Designing a minibinder against a Deinococcus heme oxygenase

The target was heme oxygenase from Deinococcus sp. Leaf326, a member of the enzyme family that breaks down heme. The binder was a helical protein of 67 residues. All structures and binding effects described here were computed, and none was measured.

Target sequence: MIMARLKRETQALHGATEARMPVMDPALTRAAYAGLLAQMYALISPLETRLLALGLPASLSLEDRLKTPALRRDLRALGVAVPTERADWLPGDVPAGLGSLYVLEGGTLGGQIISRHLEPRLGLGAGAGLAYFSSYGLQTGPMWKRFAEAMTREVGPEVGDAVVEGARETFLAFGRALDTRPD

Starting binder: METITDDQFLAFYAEFMEAWEDIVAEPEDPEEVAYVRRAKAFLERYRDHFESERSRAIAEALLSLLG

Predicted structure:
């Protein structure tokens, strides 16, 4: 099934991408955190614009899953200008786009842990720099469950390889974005 | 009393994150409830016995998440 396949076949890249994110680093400063959010915005904003243009199946409810507004709100709260968009890869078709969305939605699960760590450590409050990492709040589980069910319905075996490749390319794009200098 | 090494914590964390996908999807499933109970017990038992500040910080975030 596509969700088990995605989990199995992207697990190593997911771990490598997480290793490049300094969010759990004890030495993380508010300035470094704001820089990380800027790096994430630079990739996620153009990625979500592309996902909207691809015409993903309505059952995925993409409009309810957009994270660019939360990132923009966080950057404003932290006093950081919205950066230049910097995506060196974007999904070219619907299967690849479904792979990209898997990566973004999987990030909401890790966000629940990250927000619990960051709030006390950096003195961040609700709505003051943690909108993105708060994920969907109490709706995060239900949102993930509905996503997994929709993916299982929408991804047939004929496109499974393309979906997995889209997820892999998305993890790699995150890795490259986190390794580059923020603008 | 015994220290949990960073390698041991990383193994636990990887297992937890794999389970977390199922837990958030089916939080009342008996298997998930049982796993959460075991994960909490492990984290509480070794709360001050994780090798690094990083592992300890992650463990505290997990305890906060699990309530």
């Amino acid at each position: 099934m596509i969700m088990a396949r995605l989990k199995r076949e992207t697990q190593a890249l997911h771990g490598a991408t997480e290793a490049r994110m300094p969010v759990m680093d004890p030495a993380l400063t508010r300035a470094a955190y704001a820089g990380l959010l800027a790096q994430m915005y630079a990739l996620i904003s153009p990625l979500e614009t592309r996902l909207l243009a691809l015409g993903l199946p309505a059952s995925l409810s993409l409009e309810d899953r957009l994270k660019t507004p939360a990132l923009r709100r966080d950057l404003r709260a932290l006093g950081v200008a919205v950066p230049t968009e910097r995506a060196d890869w974007l999904p070219g078709d619907v299967p690849a786009g479904l792979g990209s969305l898997y990566v973004l939605e999987g990030g909401t699960l890790g966000g629940q842990i990250i927000s619990r760590h960051l709030e006390p450590r950096l003195g961040l409050g609700a709505g003051a720099g943690l909108a993105y990492f708060s994920s969907y709040g109490l709706q995060t589980g239900p949102m993930w469950k509905r996503f997994a069910e929709a993916m299982t319905r929408e991804v047939g075996p004929e496109v499974g390889d393309a979906v997995v490749e889209g997820a892999r390319e998305t993890f790699l794009a995150f890795g490259r974005a986190l390794d580059t200098r923020p603008d | 009393m015994e220290t949990i090494t960073d390698d041991q914590f990383l193994a636990f964390y990887a297992e937890f994150m794999e389970a977390w996908e199922d837990i958030v999807a089916e939080p009342e499933d008996p298997e998930e409830v049982a796993y959460v109970r075991r994960a909490k017990a492990f984290l509480e038992r070794y709360r001050d016995h994780f090798e690094s500040e990083r592992s300890r910080a992650i463990a505290e975030a997990l305890l906060s998440l699990l309530g």

The site was mostly helical, with the target's nonpolar M24, L109, I113 and W144 bordered by basic K7, R116 and K145. The binder met it with its first and third helices. Each candidate was built from the baseline, the best design so far, and compared with it.

1. E18D was predicted to make the binder more potent than the starting design. In the first helix, E18 had packed against target K7 and hydrogen-bonded to K7 and Q11. The shorter aspartate kept only the packing, while binder M17 reached target L109 and binder R54 engaged target R20. The benefit may have come from this wider adjustment, and the candidate became the baseline.

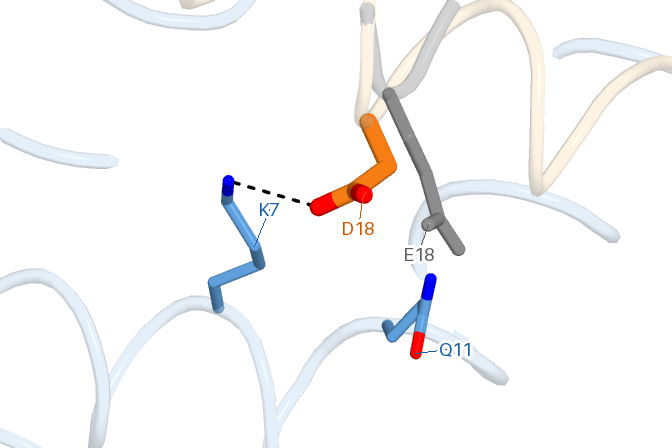
E18D is shown near target K7 and Q11, with the old side chain gray, the new one orange and target residues blue. Only one of the repeated predictions is pictured each time, with dashes for its possible hydrogen bonds; a bond that most other predictions lack is treated as absent in the text.

2. With D18E and A25D, the modelled grip loosened greatly. The restored glutamate regained a backbone hydrogen bond to target K7. Binder residue 25 moved from target K145 to G141 and P142, and binder E26 lost its salt bridge to K145. Disturbing that pairing may have added to the cost of undoing E18D.

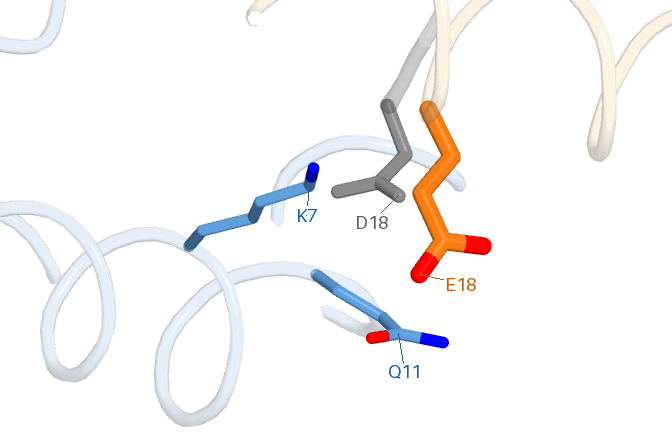
D18E is shown near target K7 and Q11.

3. In the model, E53S with R54K left binding about the same. Both third-helix positions now only grazed the target: serine withdrew from P26, and lysine lacked arginine's hydrogen bonds to the backbone of R20 and M21. These contacts seemed dispensable, although new packing of binder W20 against target Q112 may have compensated. The baseline stood.

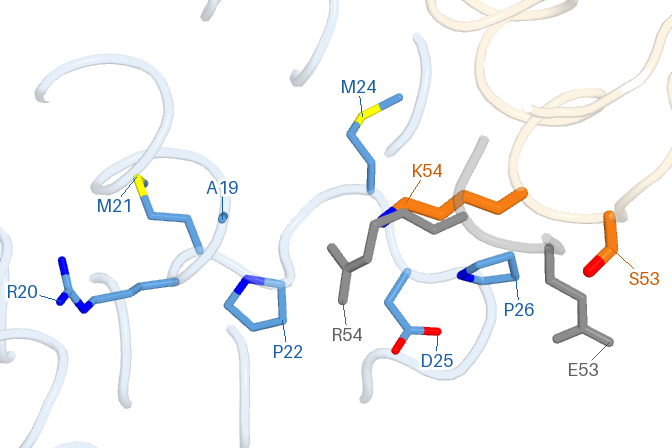
R54K and E53S are shown near target A19 to P22 and M24 to P26.

4. For A14L with L65E, predicted binding was sharply down, and no reliable complex emerged. Binder A14 had made no lasting contact, and L65 had only brushed target Q112, I113 and R116. These sparse contacts did not explain the loss.

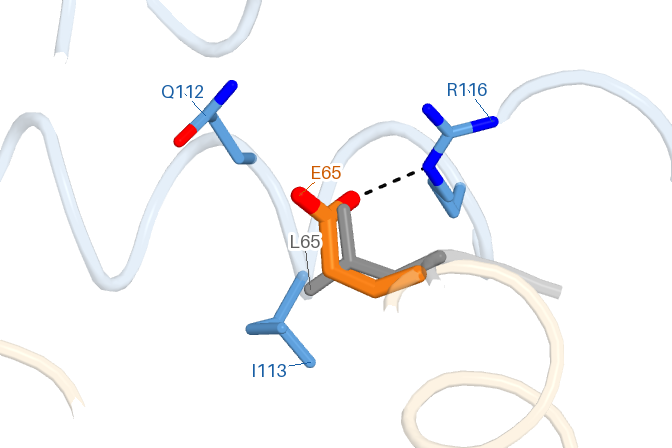
L65E is shown near target Q112, I113 and R116.

5. The computed verdict on Y13R, E26Q and L65Q was much worse binding, with no dependable placement. The changes removed a ring lying against target E18, A19 and I113, neutralized the partner of target K145, and made the marginal L65 contact polar. Any of them could have contributed.

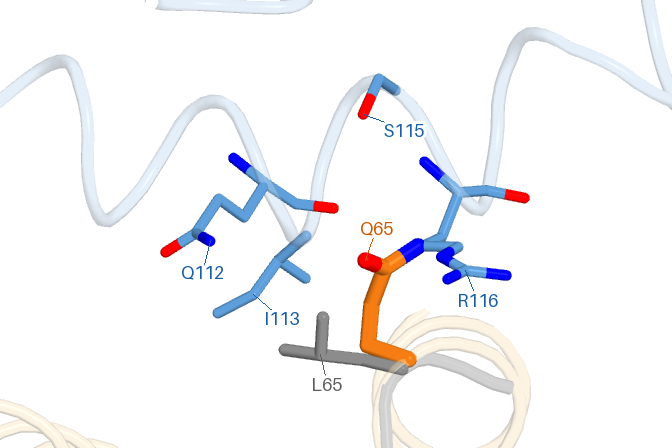
L65Q is shown near target Q112, I113, S115 and R116, with the variant laid onto the earlier design's pose.

6. The variant with R45K, E53A and I58T was expected to bind more strongly. Position 45, in the second helix, stayed clear of the target. Alanine barely reached target P26, threonine kept isoleucine's contact with M24 but not A19, and binder R54 let go of target R20. These losses offered no clear reason for the gain. All three changes entered the baseline.

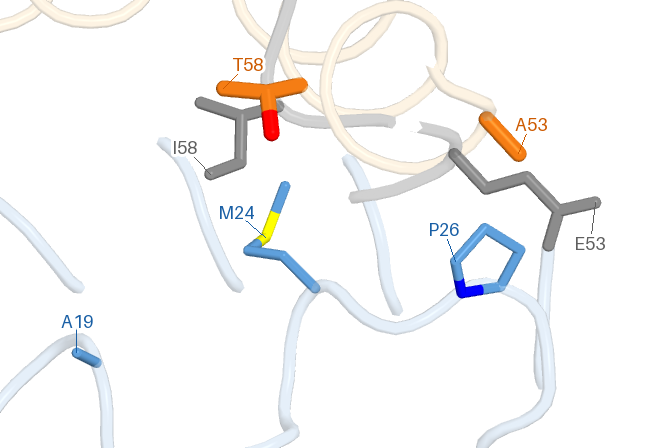
I58T and E53A are shown near target A19, M24 and P26.

7. A61M was predicted to make the binder far less potent. The third-helix alanine had nestled against target I113, R116 and H117. With methionine the binder docked differently, placing this residue against L138 and P142. The original space was probably too tight for a long side chain.

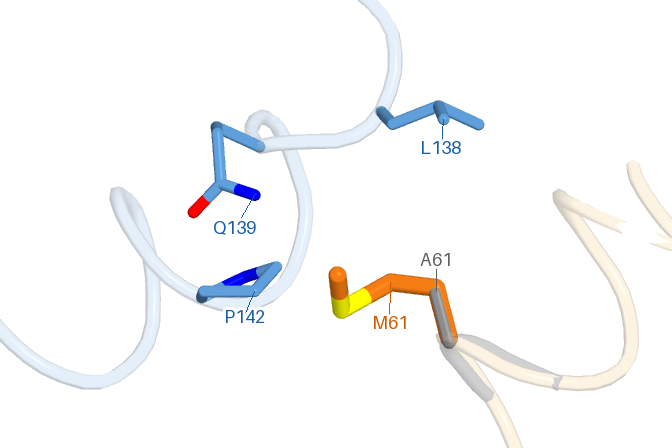
A61M is shown near target L138, Q139 and P142, with the old binder laid onto the new pose.

8. With E21Y, A61H and L65D, the predicted grip weakened greatly and the docking became uncertain. Binder E21 had paired with target K7 while lying against L109 and W144, and tyrosine could not supply its charge. Histidine enlarged the snug position 61, and aspartate replaced a leucine resting on target Q112. Their effects could not be separated.

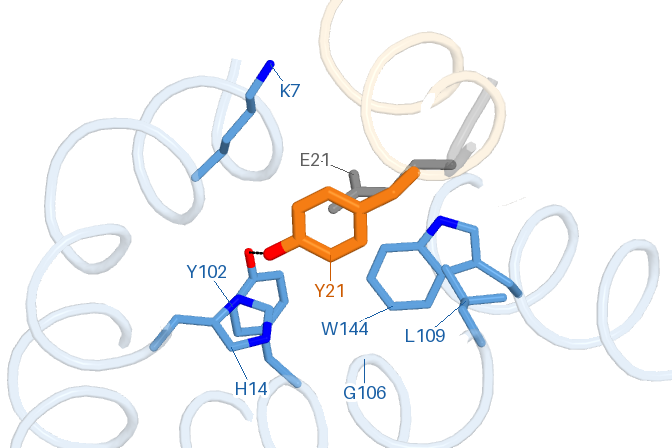
E21Y is shown near target K7, H14, Y102, G106, L109 and W144.

9. In the model, D18G, E21Y and A57M left the binder much worse at binding, without a credible pose. In the baseline, both D18 and E21 formed salt bridges with target K7, so losing both acids was a plausible cause. Glycine can also destabilize a helix. Binder A57 had merely skimmed target M24, P26 and H117.

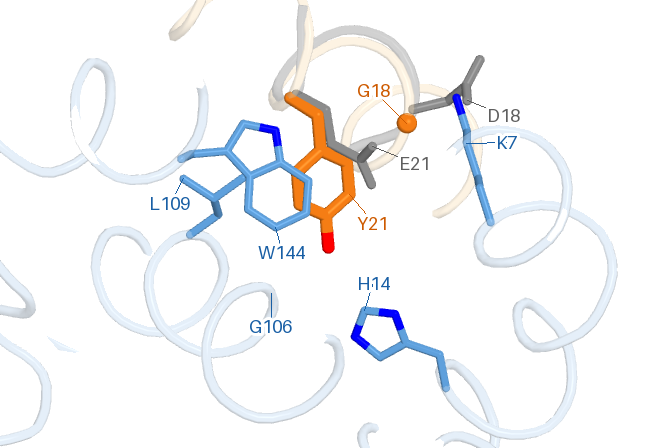
E21Y and D18G are shown near target K7, H14, G106, L109 and W144.

10. For L65I, computed binding fell steeply. Leucine had rested on target Q112, whereas isoleucine also reached I113 and R116. Elsewhere, binder W20 gained target L109, but Y13 lost I113 and V24 lost W144. Branching close to the backbone may have shifted the binder, trading distant contacts for local ones.

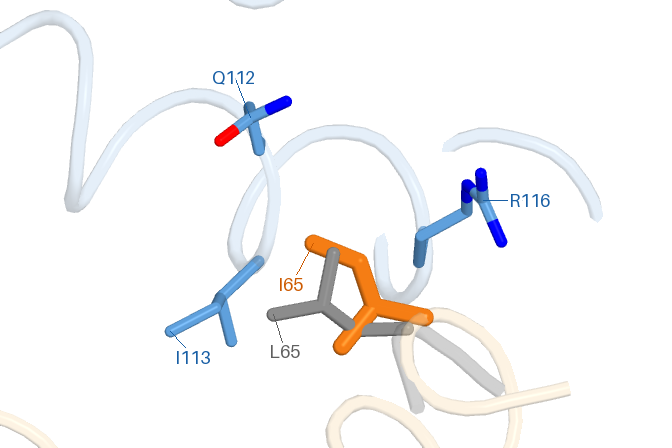
L65I is shown near target Q112, I113 and R116.

11. The predicted verdict on M17I with V24R was much poorer binding, and no trustworthy complex formed. Binder M17 had covered target L109 and I113, and V24 had fitted against G141 and W144. Isoleucine has less reach than methionine, and arginine brings bulk and charge, so either could have spoiled this nonpolar packing.

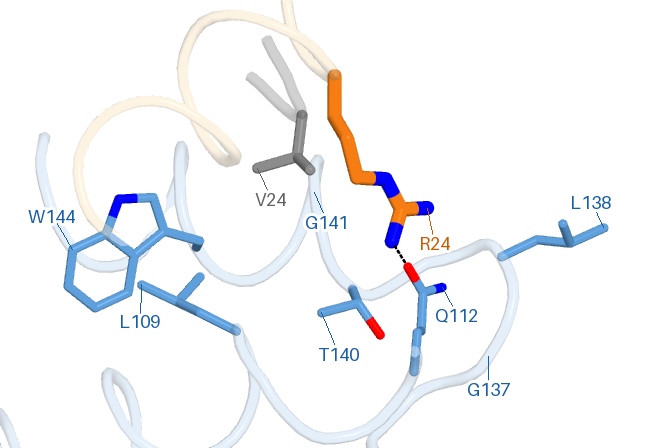
V24R is shown near target L109, Q112, G137, L138, T140, G141 and W144.

12. The variant with A19K, E21M and S64E was expected to bind far less strongly. Binder position 19 stayed off the interface, and position 64 still touched target R116. Methionine kept the packing on L109 and W144 but lost the salt bridge to K7, which paired with binder D22. Binder A25 and A61 also lost K145 and R116, respectively. Nonpolar contact at position 21 may not have been enough.

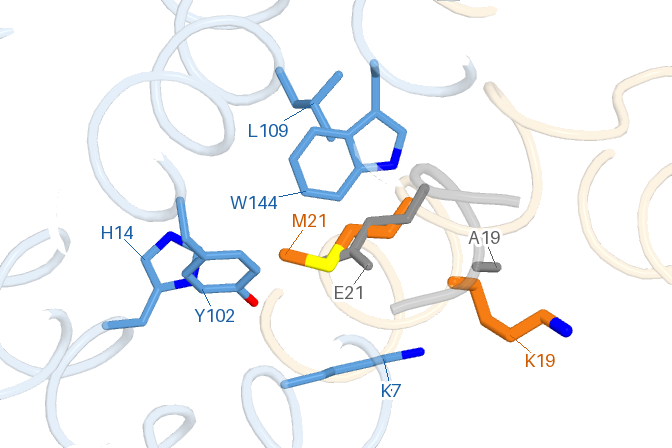
E21M and A19K are shown near target K7, H14, Y102, L109 and W144.

13. D18W was predicted to make the binder far less potent, with no convincing placement. Aspartate had offered target K7 a salt bridge, packing and a backbone hydrogen bond. A large, neutral ring probably suited this charged edge poorly.

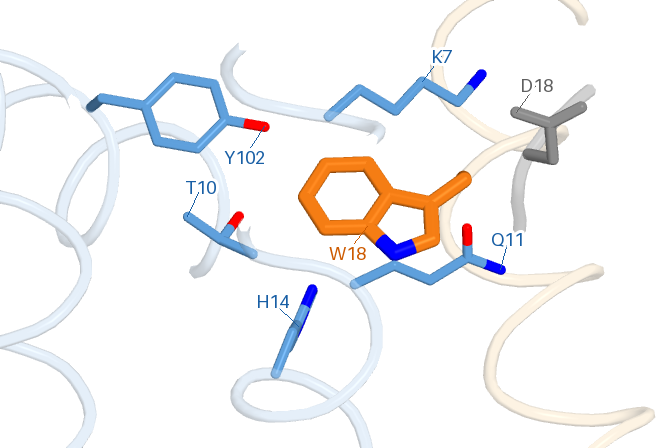
D18W is shown near target K7, T10, Q11, H14 and Y102.

14. With A25Y, L62K and S64D, the modelled grip slackened greatly and the binder moved. Residue 25 left target K145 for A12, while residues 62 and 64 lost I113 and R116. Added bulk at 25 or a charge facing nonpolar I113 could have displaced it.

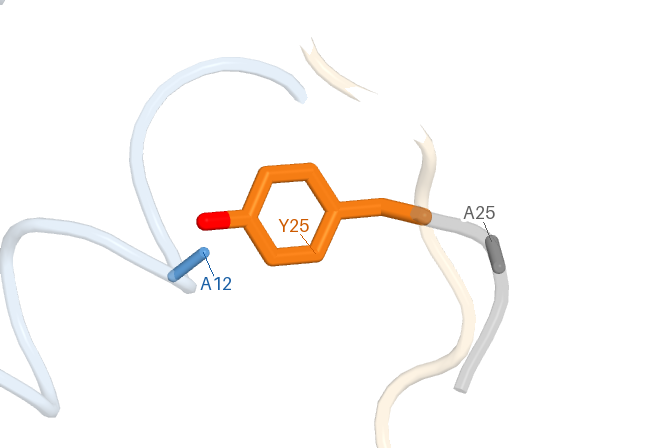
A25Y is shown near target A12, with the old binder laid onto the new pose.

15. In the model, E21L, A57D and L62F left binding much weaker, in an altered pose. Leucine retained target L109 and W144 but could not form the K7 salt bridge. Aspartate only grazed target L138, and phenylalanine lost I113. The missing charge at 21 was again a suspect, though not the only one.

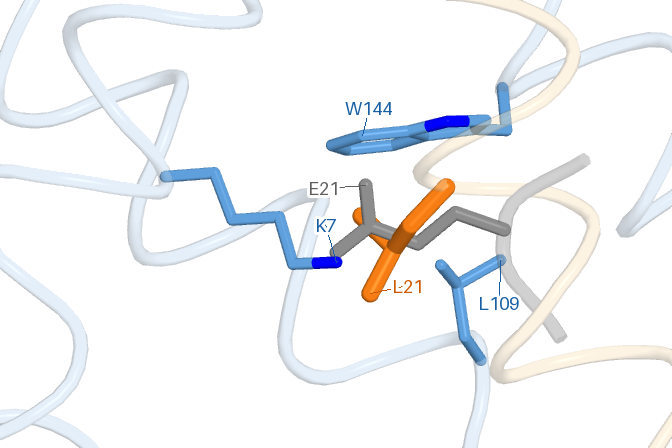
E21L is shown near target K7, L109 and W144.

16. For M17Y with E26D, predicted binding dropped sharply. Tyrosine kept target I113 and hydrogen-bonded to target H14 and E18, but left L109. The shorter acid at binder loop position 26 lost K145, and binder D18 lost its salt bridge to K7. The new hydrogen bonds apparently did not repay these losses.

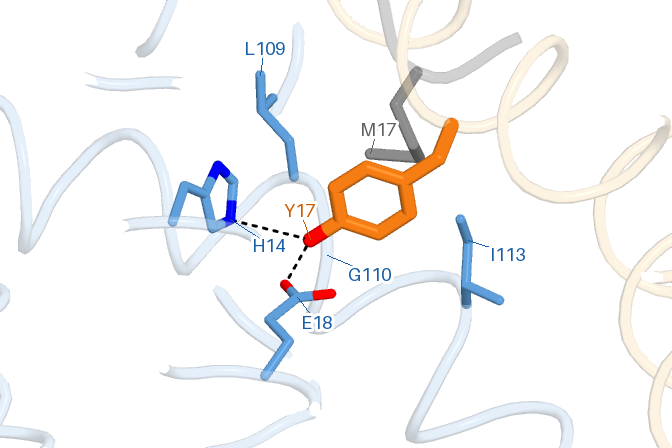
M17Y is shown near target H14, E18, L109, G110 and I113.

17. The computed verdict on E28D with L62I was improved binding. Binder loop position 28 had no lasting contact before or after. Isoleucine kept leucine's contact with target I113, and binder F16 joined it there. Fuller packing around I113 may have helped, although neither change was tested alone. Both were kept.

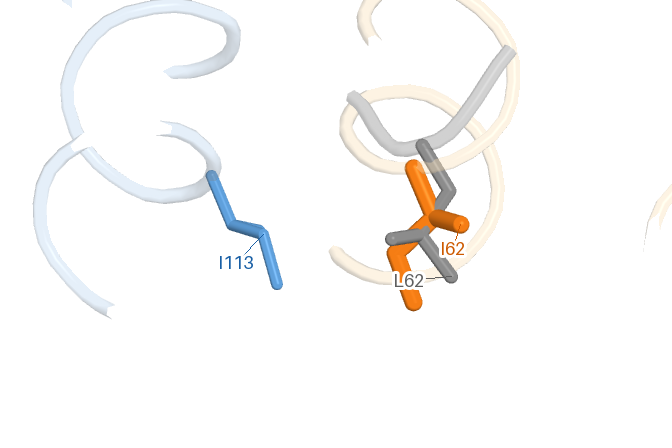
L62I is shown near target I113.

This candidate was the best overall, carrying E18D, E28D, R45K, E53A, I58T and L62I. It was predicted to bind far better than the starting design, with a confidently modelled interface.

Final binder: METITDDQFLAFYAEFMDAWEDIVAEPDDPEEVAYVRRAKAFLEKYRDHFESARSRATAEAILSLLG

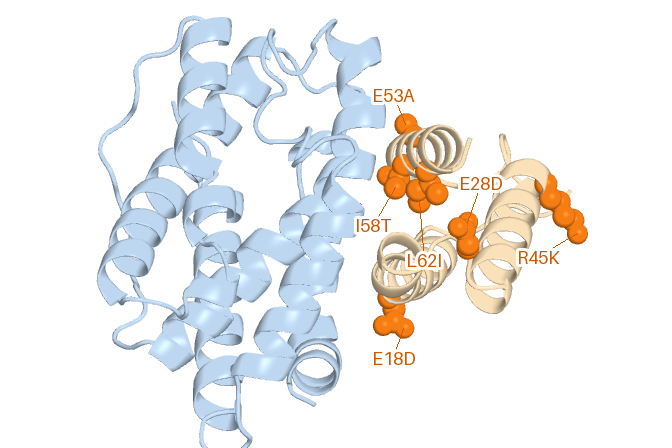
The final complex is shown with the target pale blue, the binder pale orange and side chains that differ from the start as orange spheres.

The predictions favored a nonpolar center flanked by acids. Binder Y13, F16, M17, A61 and I62 surrounded target I113, while M17 covered L109 and V24 met W144. Aspartate at 18 and glutamate at 21 paired with target K7, and glutamate at 26 paired with K145. Binder W20, S64 and L65 engaged target Q112 and R116. Smaller side chains were accepted at 53 and 58.

The clearest changes to avoid, each tested alone, were tryptophan at 18, methionine in place of the small alanine at 61, and isoleucine in place of leucine at 65. Replacing E21, E26, M17, V24 or A25 also accompanied large predicted losses, but only in combination with other changes, so those preferences were less certain.